# Shaping a minibinder for a DUF3850 domain

A tyrosine on a surface loop is the landmark of this site on a DUF3850 domain-containing protein from Eubacteriales. Beside it lie strands bearing both charged and nonpolar side chains. The binder is a helical protein of 63 residues.

Target sequence: MKLHELKILPKFYEKVTSGEKRFEIRKDDRHFKVGDLIRLSEFDNDYTGRDCLFEIIYKLDGGNYGLEKGYCILSIKPYRTDTYLGLTR

Starting binder: MSEELVLRVMLALRTFTLLMKKTKGLAPFEEKDREEFDKEFIKWARENGKEEIADAYEELLNQ

Predicted structure:
């Protein structure tokens, strides 16, 4: 289990913390694996002070379905978000 | 590693990230800063008697 540190724009931060957005599209440059953790830090020209924590539950490699090679889609679920962020289900 | 220990590490990371923003400007999500941030976090954790958190963080960095 590895921890990945990534930035996220405020509009997407709102979507992932609300549960509306349950995926991330990223360059496959960090050896993302199922079971790894992602800490998403909200960044808009500066670190806003908000962050959230997710587990990778599925990885779709690029090169298919219109996704460019070198990119991936990560399915994510909240990692104890009710404890970490005070967010509900 | 237990979910409770993971959460303790993440809460410490949140605190330390805010500290680093206000002091040195280091951010763990910036590739250029990551190595220095990690070293400073581990040092801070050990200096403050948080040895279990420091050890757990080193494990999370492995791989």
């Amino acid at each position: 289990m590895k921890l990945h540190e990534l930035k996220i724009l405020p509009k997407f931060y709102e979507k992932v913390t609300s549960g509306e957005k349950r995926f991330e599209i990223r360059k496959d440059d960090r050896h993302f694996k199922v079971g790894d953790l992602i800490r998403l830090s909200e960044f808009d020209n500066d670190y806003t002070g908000r962050d959230c924590l997710f587990e990778i539950i599925y990885k779709l490699d690029g090169g298919n379905y219109g996704l460019e090679k070198g990119y991936c889609i990560l399915s994510i679920k909240p990692y104890r978000t009710d404890t970490y962020l005070g967010l509900t289900r | 590693m237990s979910e409770e220990l993971v959460l303790r590490v993440m809460l410490a990371l949140r605190t330390f990230t805010l500290l680093m923003k206000k002091t040195k400007g280091l951010a763990p999500f910036e590739e250029k800063d990551r190595e220095e941030f990690d070293k400073e976090f581990i040092k801070w954790a050990r200096e403050n008697g948080k040895e279990e958190i420091a050890d757990a963080y080193e494990e999370l960095l492995n791989q």

Every structure and every rise or fall in binding described here is a computed prediction, unchecked by experiment. Mutations are always in the binder, and each variant is compared with the parent sequence, the best design up to that point.

## 1. What does K21R do in helix 1?

This variant is predicted to bind better. Lysine already lies against the landmark tyrosine, target Y47. Arginine keeps that contact and adds a salt bridge to target D46, perhaps through its longer reach. K21R joins the parent sequence.

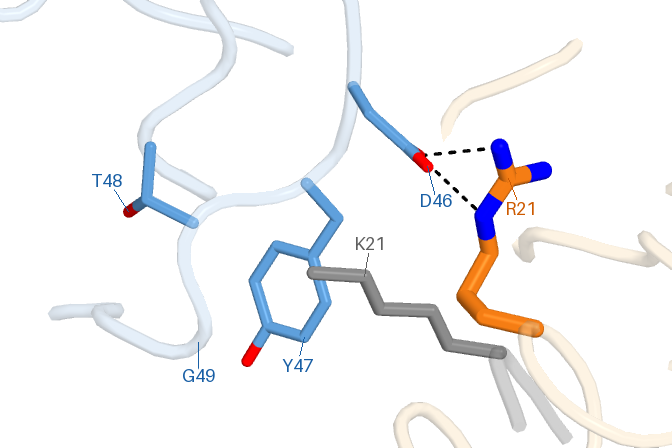
K21R near target D46 and Y47, with the old side chain gray, the new one orange and target residues blue. Here and below, any dashes link polar atoms that lie close in one sampled model; the text follows the consensus of the predictions, so the two can differ.

## 2. How do R14K, R21K, E30D and L60M fare together?

Predicted binding is about the same, so the parent stays. In helix 1, both lysines preserve salt bridges, to target D51 and D46, although position 14 lets go of target Y84 and T88. The shorter loop residue D30 loses the bridge to target K7, and M60 in helix 3 only grazes the target. A new hydrogen bond from binder R34 to the backbone of target L3 may offset these losses.

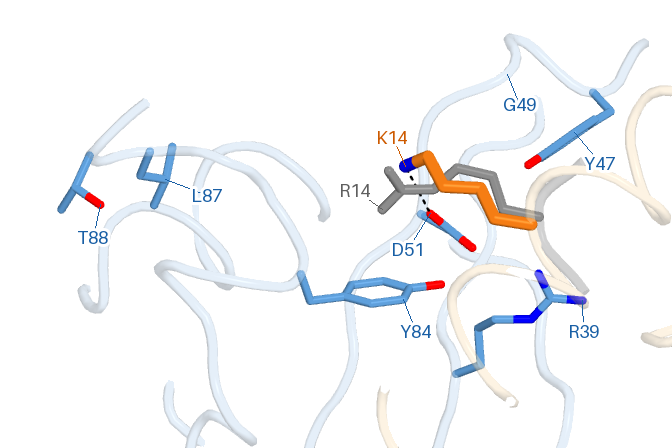
R14K with target D51, Y84 and T88.

## 3. What follows from E59S in helix 3?

Binding is predicted to be far weaker, and the mutation is dropped. Glutamate only brushes target M1, while serine makes no lasting contact. Binder Q63 also leaves target M1 and K2. Serine favors helices less than glutamate does, so the binder's end may loosen.

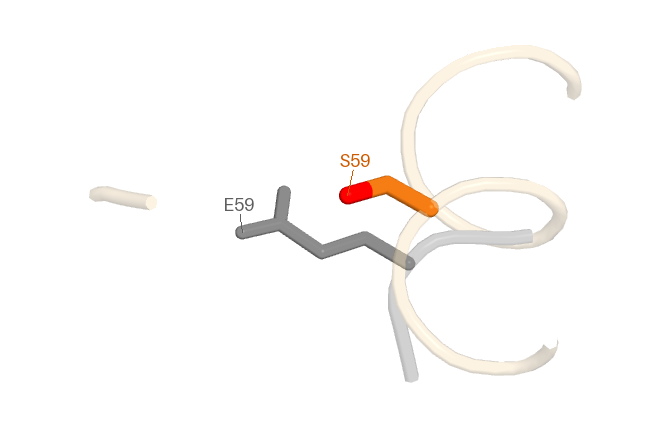
E59S, with no target residue close enough to draw.

## 4. What about L7K, L18W, E31D and E59S?

The combination is predicted to bind much worse and is set aside. In helix 1, position 7 trades target R80 and T83 for T81, and W18 scarcely reaches target Y47, where leucine rested. In helix 2, D31 loses the salt bridge to target R30. Binder E3 loses its bridge to target R80 too. Since E59S is costly alone, the other mutations cannot be judged individually.

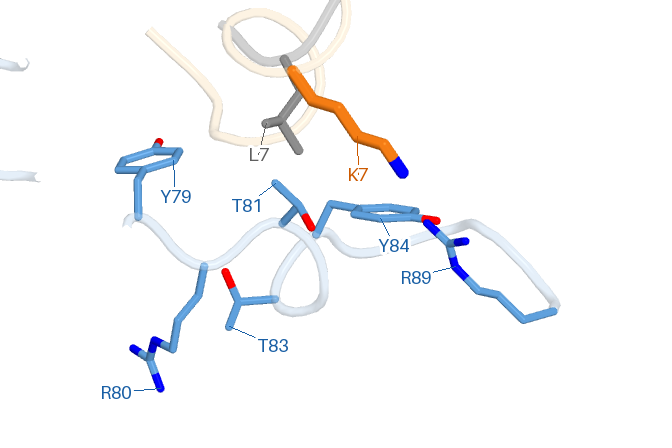
L7K beside target R80, T81 and T83.

## 5. What happens with A27M in the loop after helix 1?

A27M is predicted to boost binding and is carried forward. Alanine has no persistent contact, whereas methionine's long, flexible side chain reaches target Y47, plausibly a good nonpolar partner for that ring. Nearby, binder R21 swaps its bridge to target D46 for a hydrogen bond to the Y47 backbone. Binder F29 leaves Y47 and gains a backbone hydrogen bond with target R30.

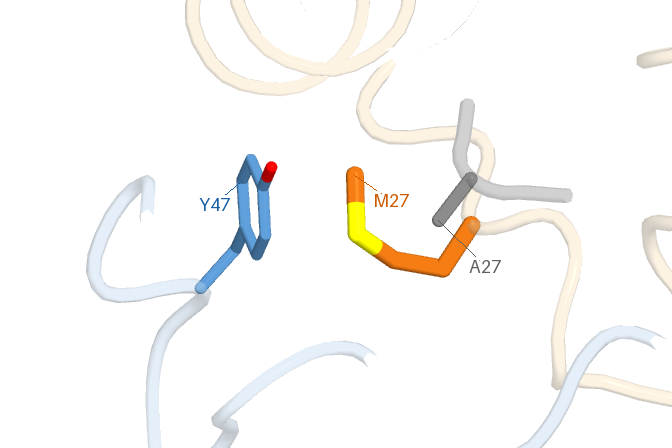
A27M next to target Y47.

## 6. What does L60M do by itself?

Predicted binding is essentially unchanged, and leucine stays. Its backbone hydrogen bond with target L3 gives way to glancing contacts with target M1, K2, L3 and L37. That bond therefore seems dispensable.

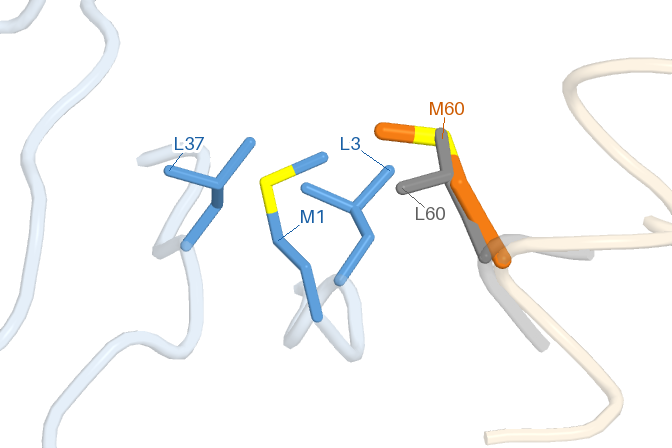
L60M near target M1, L3 and L37.

## 7. How does E3W play out near the start of helix 1?

The variant is predicted to bind far more weakly and is discarded. Glutamate lies against target Y79 and R80, pairing with the arginine's charge. Tryptophan is bulky and uncharged, which may suit this spot poorly, but the variant has no reliable pose to show why.

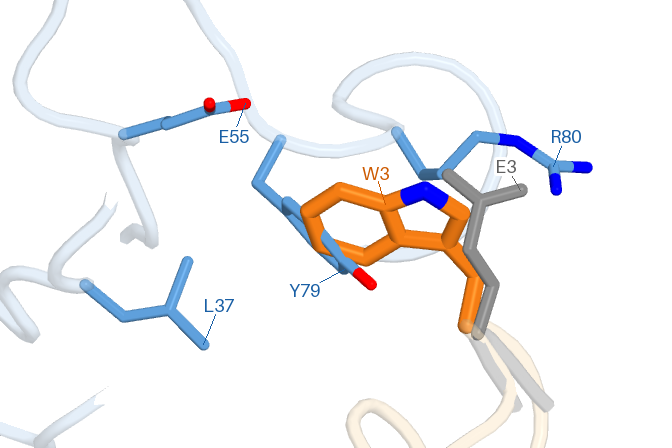
E3W laid onto the parent's pose, near target Y79 and R80.

## 8. And L60F?

This mutation is predicted to diminish binding sharply, so the parent is retained. Leucine's backbone bonds to target L3, while with phenylalanine the binder cannot be placed with confidence. A rigid ring may be hard to accommodate in this parent, though the contacts do not settle the cause.

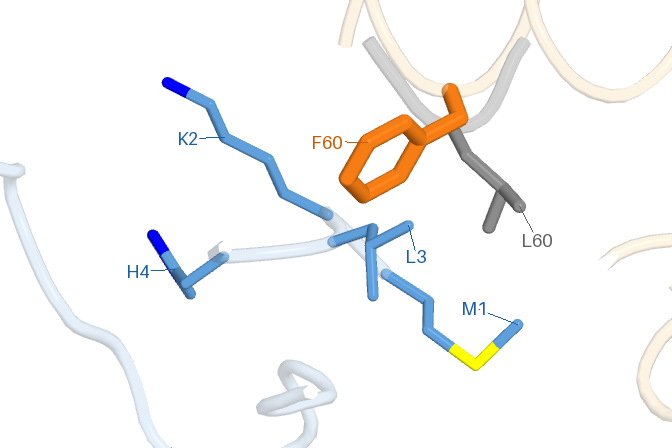
L60F laid onto the parent's pose, beside target M1, K2, L3 and H4.

## 9. What is the effect of R34I in helix 2?

Much weaker binding is predicted, and arginine remains. It hydrogen-bonds to the backbone of target L3 and rests against the acidic target E5. Isoleucine offers neither a charge nor a side-chain hydrogen bond, a possible reason that no dependable pose emerges.

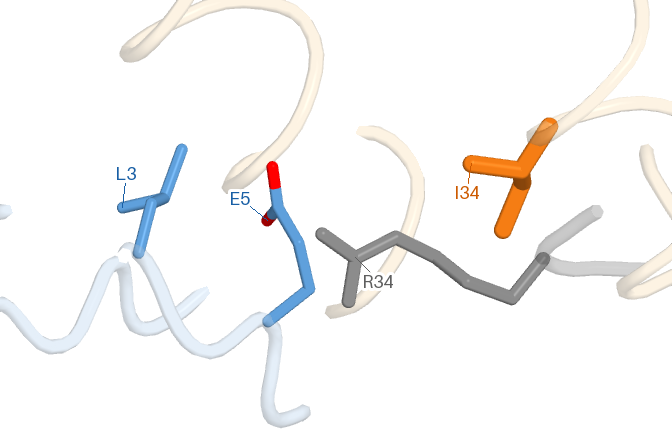
R34I laid onto the parent's pose, near target L3 and E5.

## 10. What comes of L5I, M10W, L19K and L60F?

Together they are predicted to bind more tightly, and all four enter the parent sequence. In helix 1, M10 touches target L3, L53 and Y84. W10 instead spreads across target D51, C52, L53, T81 and L87 and hydrogen-bonds to D51, chemistry that suits a broad ring with an NH group. F60 now nestles against target M1, L3 and L37. Positions 5 and 19 make no regular target contact before or after.

L60F fares badly alone, so its effect depends on its company. W10 may leave room for it near target L3, but no single mutation can take the credit.

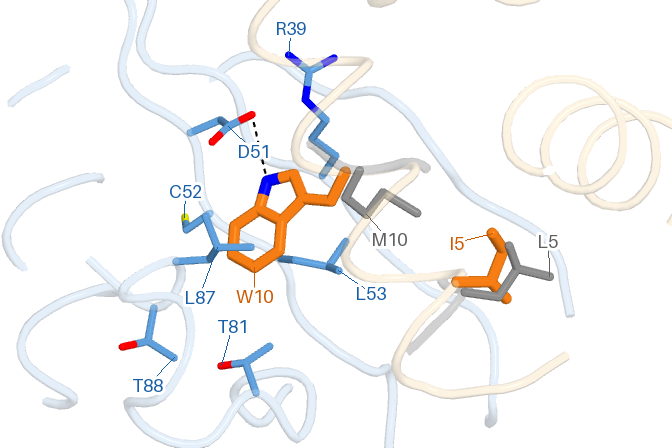
M10W and L5I, with target residues including D51, C52, L53, T81 and L87.

## 11. How does helix 1 respond to E3Q, V6W, L18W and R21Y?

This set is predicted to bind far worse and is not kept. In the parent, E3 and V6 meet target Y79, while L18 and R21 meet target Y47. The variant removes two charges and adds three large rings, which could crowd both tyrosines. Without a trustworthy pose, the cause stays open.

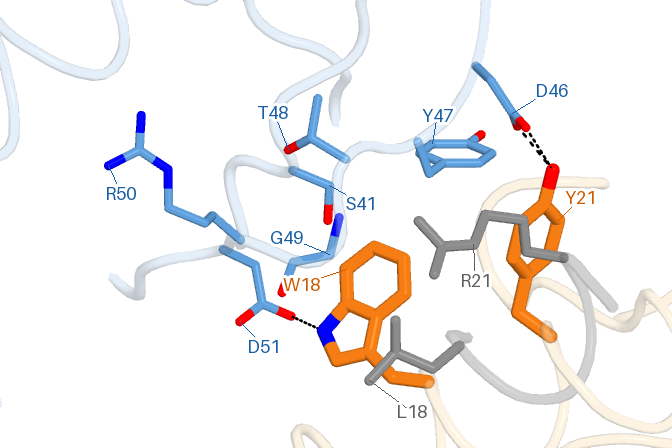
L18W and R21Y near target D46, Y47 and G49.

## 12. What does L13D do in the middle of helix 1?

It is predicted to weaken binding greatly, so leucine stays. L13 lies along target R39 and makes a backbone hydrogen bond to it. Aspartate might seem a natural partner for arginine, yet the variant's placement is uncertain. Losing leucine's nonpolar bulk may matter more than gaining a charge.

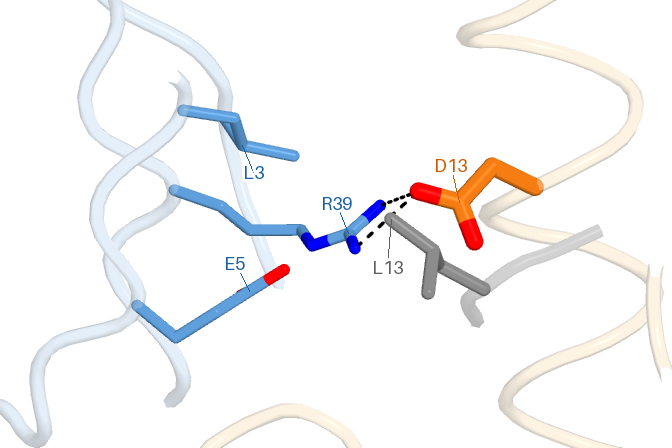
L13D with target L3, E5 and R39.

## 13. What about L13V at the same position?

Valine too is predicted to bind much more weakly, again without a reliable pose, and the parent stands. Nonpolar character alone appears insufficient beside target R39. Both replacements are shorter than leucine and less suited to a helix, and either feature could explain the losses.

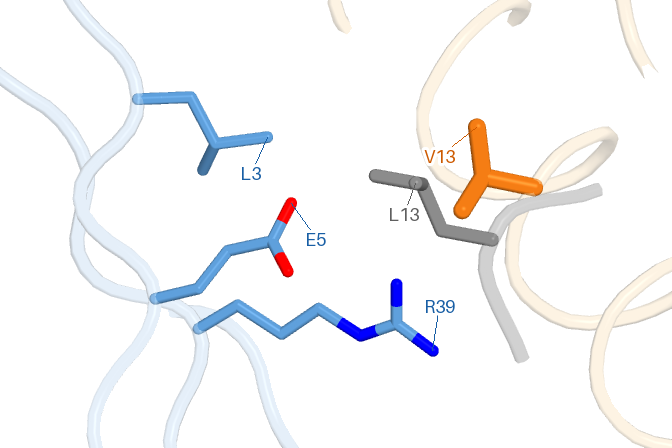
L13V with target L3, E5 and R39.

## 14. What results from R14F, L18D, F29M and E30R?

These mutations are predicted to diminish binding severely and are left behind. They remove the partners in salt bridges to target D51 and K7, put an acid where leucine meets target Y47 and G49, and take away the loop ring touching target L6 and F43. Binder R30 might also repel target K7. No clear pose emerges, and the effects cannot be separated.

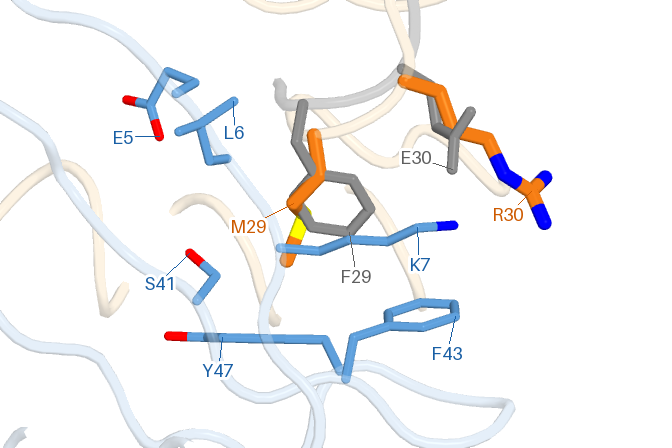
F29M and E30R laid onto the parent's pose, near target E5, L6, K7 and F43.

## 15. How does R34Q compare?

It is predicted to bind far worse, so arginine is kept. In this parent R34 simply leans on target E5, and the variant cannot be positioned reliably. Polar glutamine and nonpolar isoleucine both fare poorly, suggesting that arginine's length or positive charge matters here.

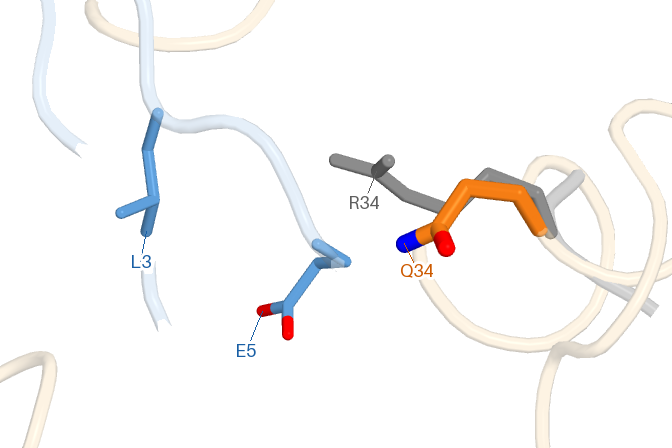
R34Q laid onto the parent's pose, beside target L3 and E5.

## 16. What does F29H do in the loop?

Predicted binding holds roughly level, and phenylalanine stays. Histidine retains target L6, K7 and F43 and the backbone bond to target R30. It gives up target E5 and S41 but hydrogen-bonds to target Y47. Binder R21 returns to target D46, while binder L13 loses its bond to target R39. These exchanges seem to balance.

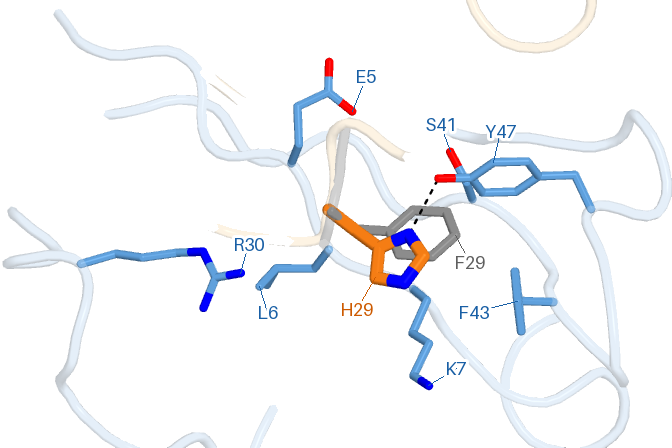
F29H among target L6, K7, F43 and Y47.

## What does this target want from a binder?

The best design overall is variant 10, carrying L5I, M10W, L19K, K21R, A27M and L60F. It is predicted to bind far better than the starting binder, with a confidently modelled interface.

Final binder: MSEEIVLRVWLALRTFTLKMRKTKGLMPFEEKDREEFDKEFIKWARENGKEEIADAYEEFLNQ

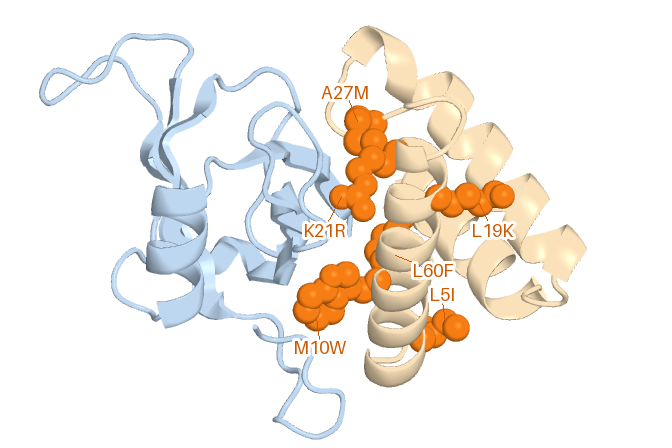
The final complex, with the target pale blue, the binder pale orange and side chains that differ from the start as orange spheres.

The predictions favor surrounding target Y47 with long side chains, arginine at binder position 21 and methionine at 27, alongside binder T17 and L18. They favor leucine at 13 against target R39, arginine at 34 beside target E5, and glutamate at 3 near target R80 and at 59 in helix 3. Tryptophan at 10, over target D51 and L53, and phenylalanine at 60, against target L3 and L37, are supported only as part of their four-mutation set. Position 29 accepts phenylalanine or histidine against target L6 and F43, and a positive residue at 14 pairs with target D51.

The predictions disfavor shorter side chains at 13, neutral replacements at 34, tryptophan at 3, serine at 59 and L60F on its own. Both sets containing L18W also fare badly, though neither isolates it.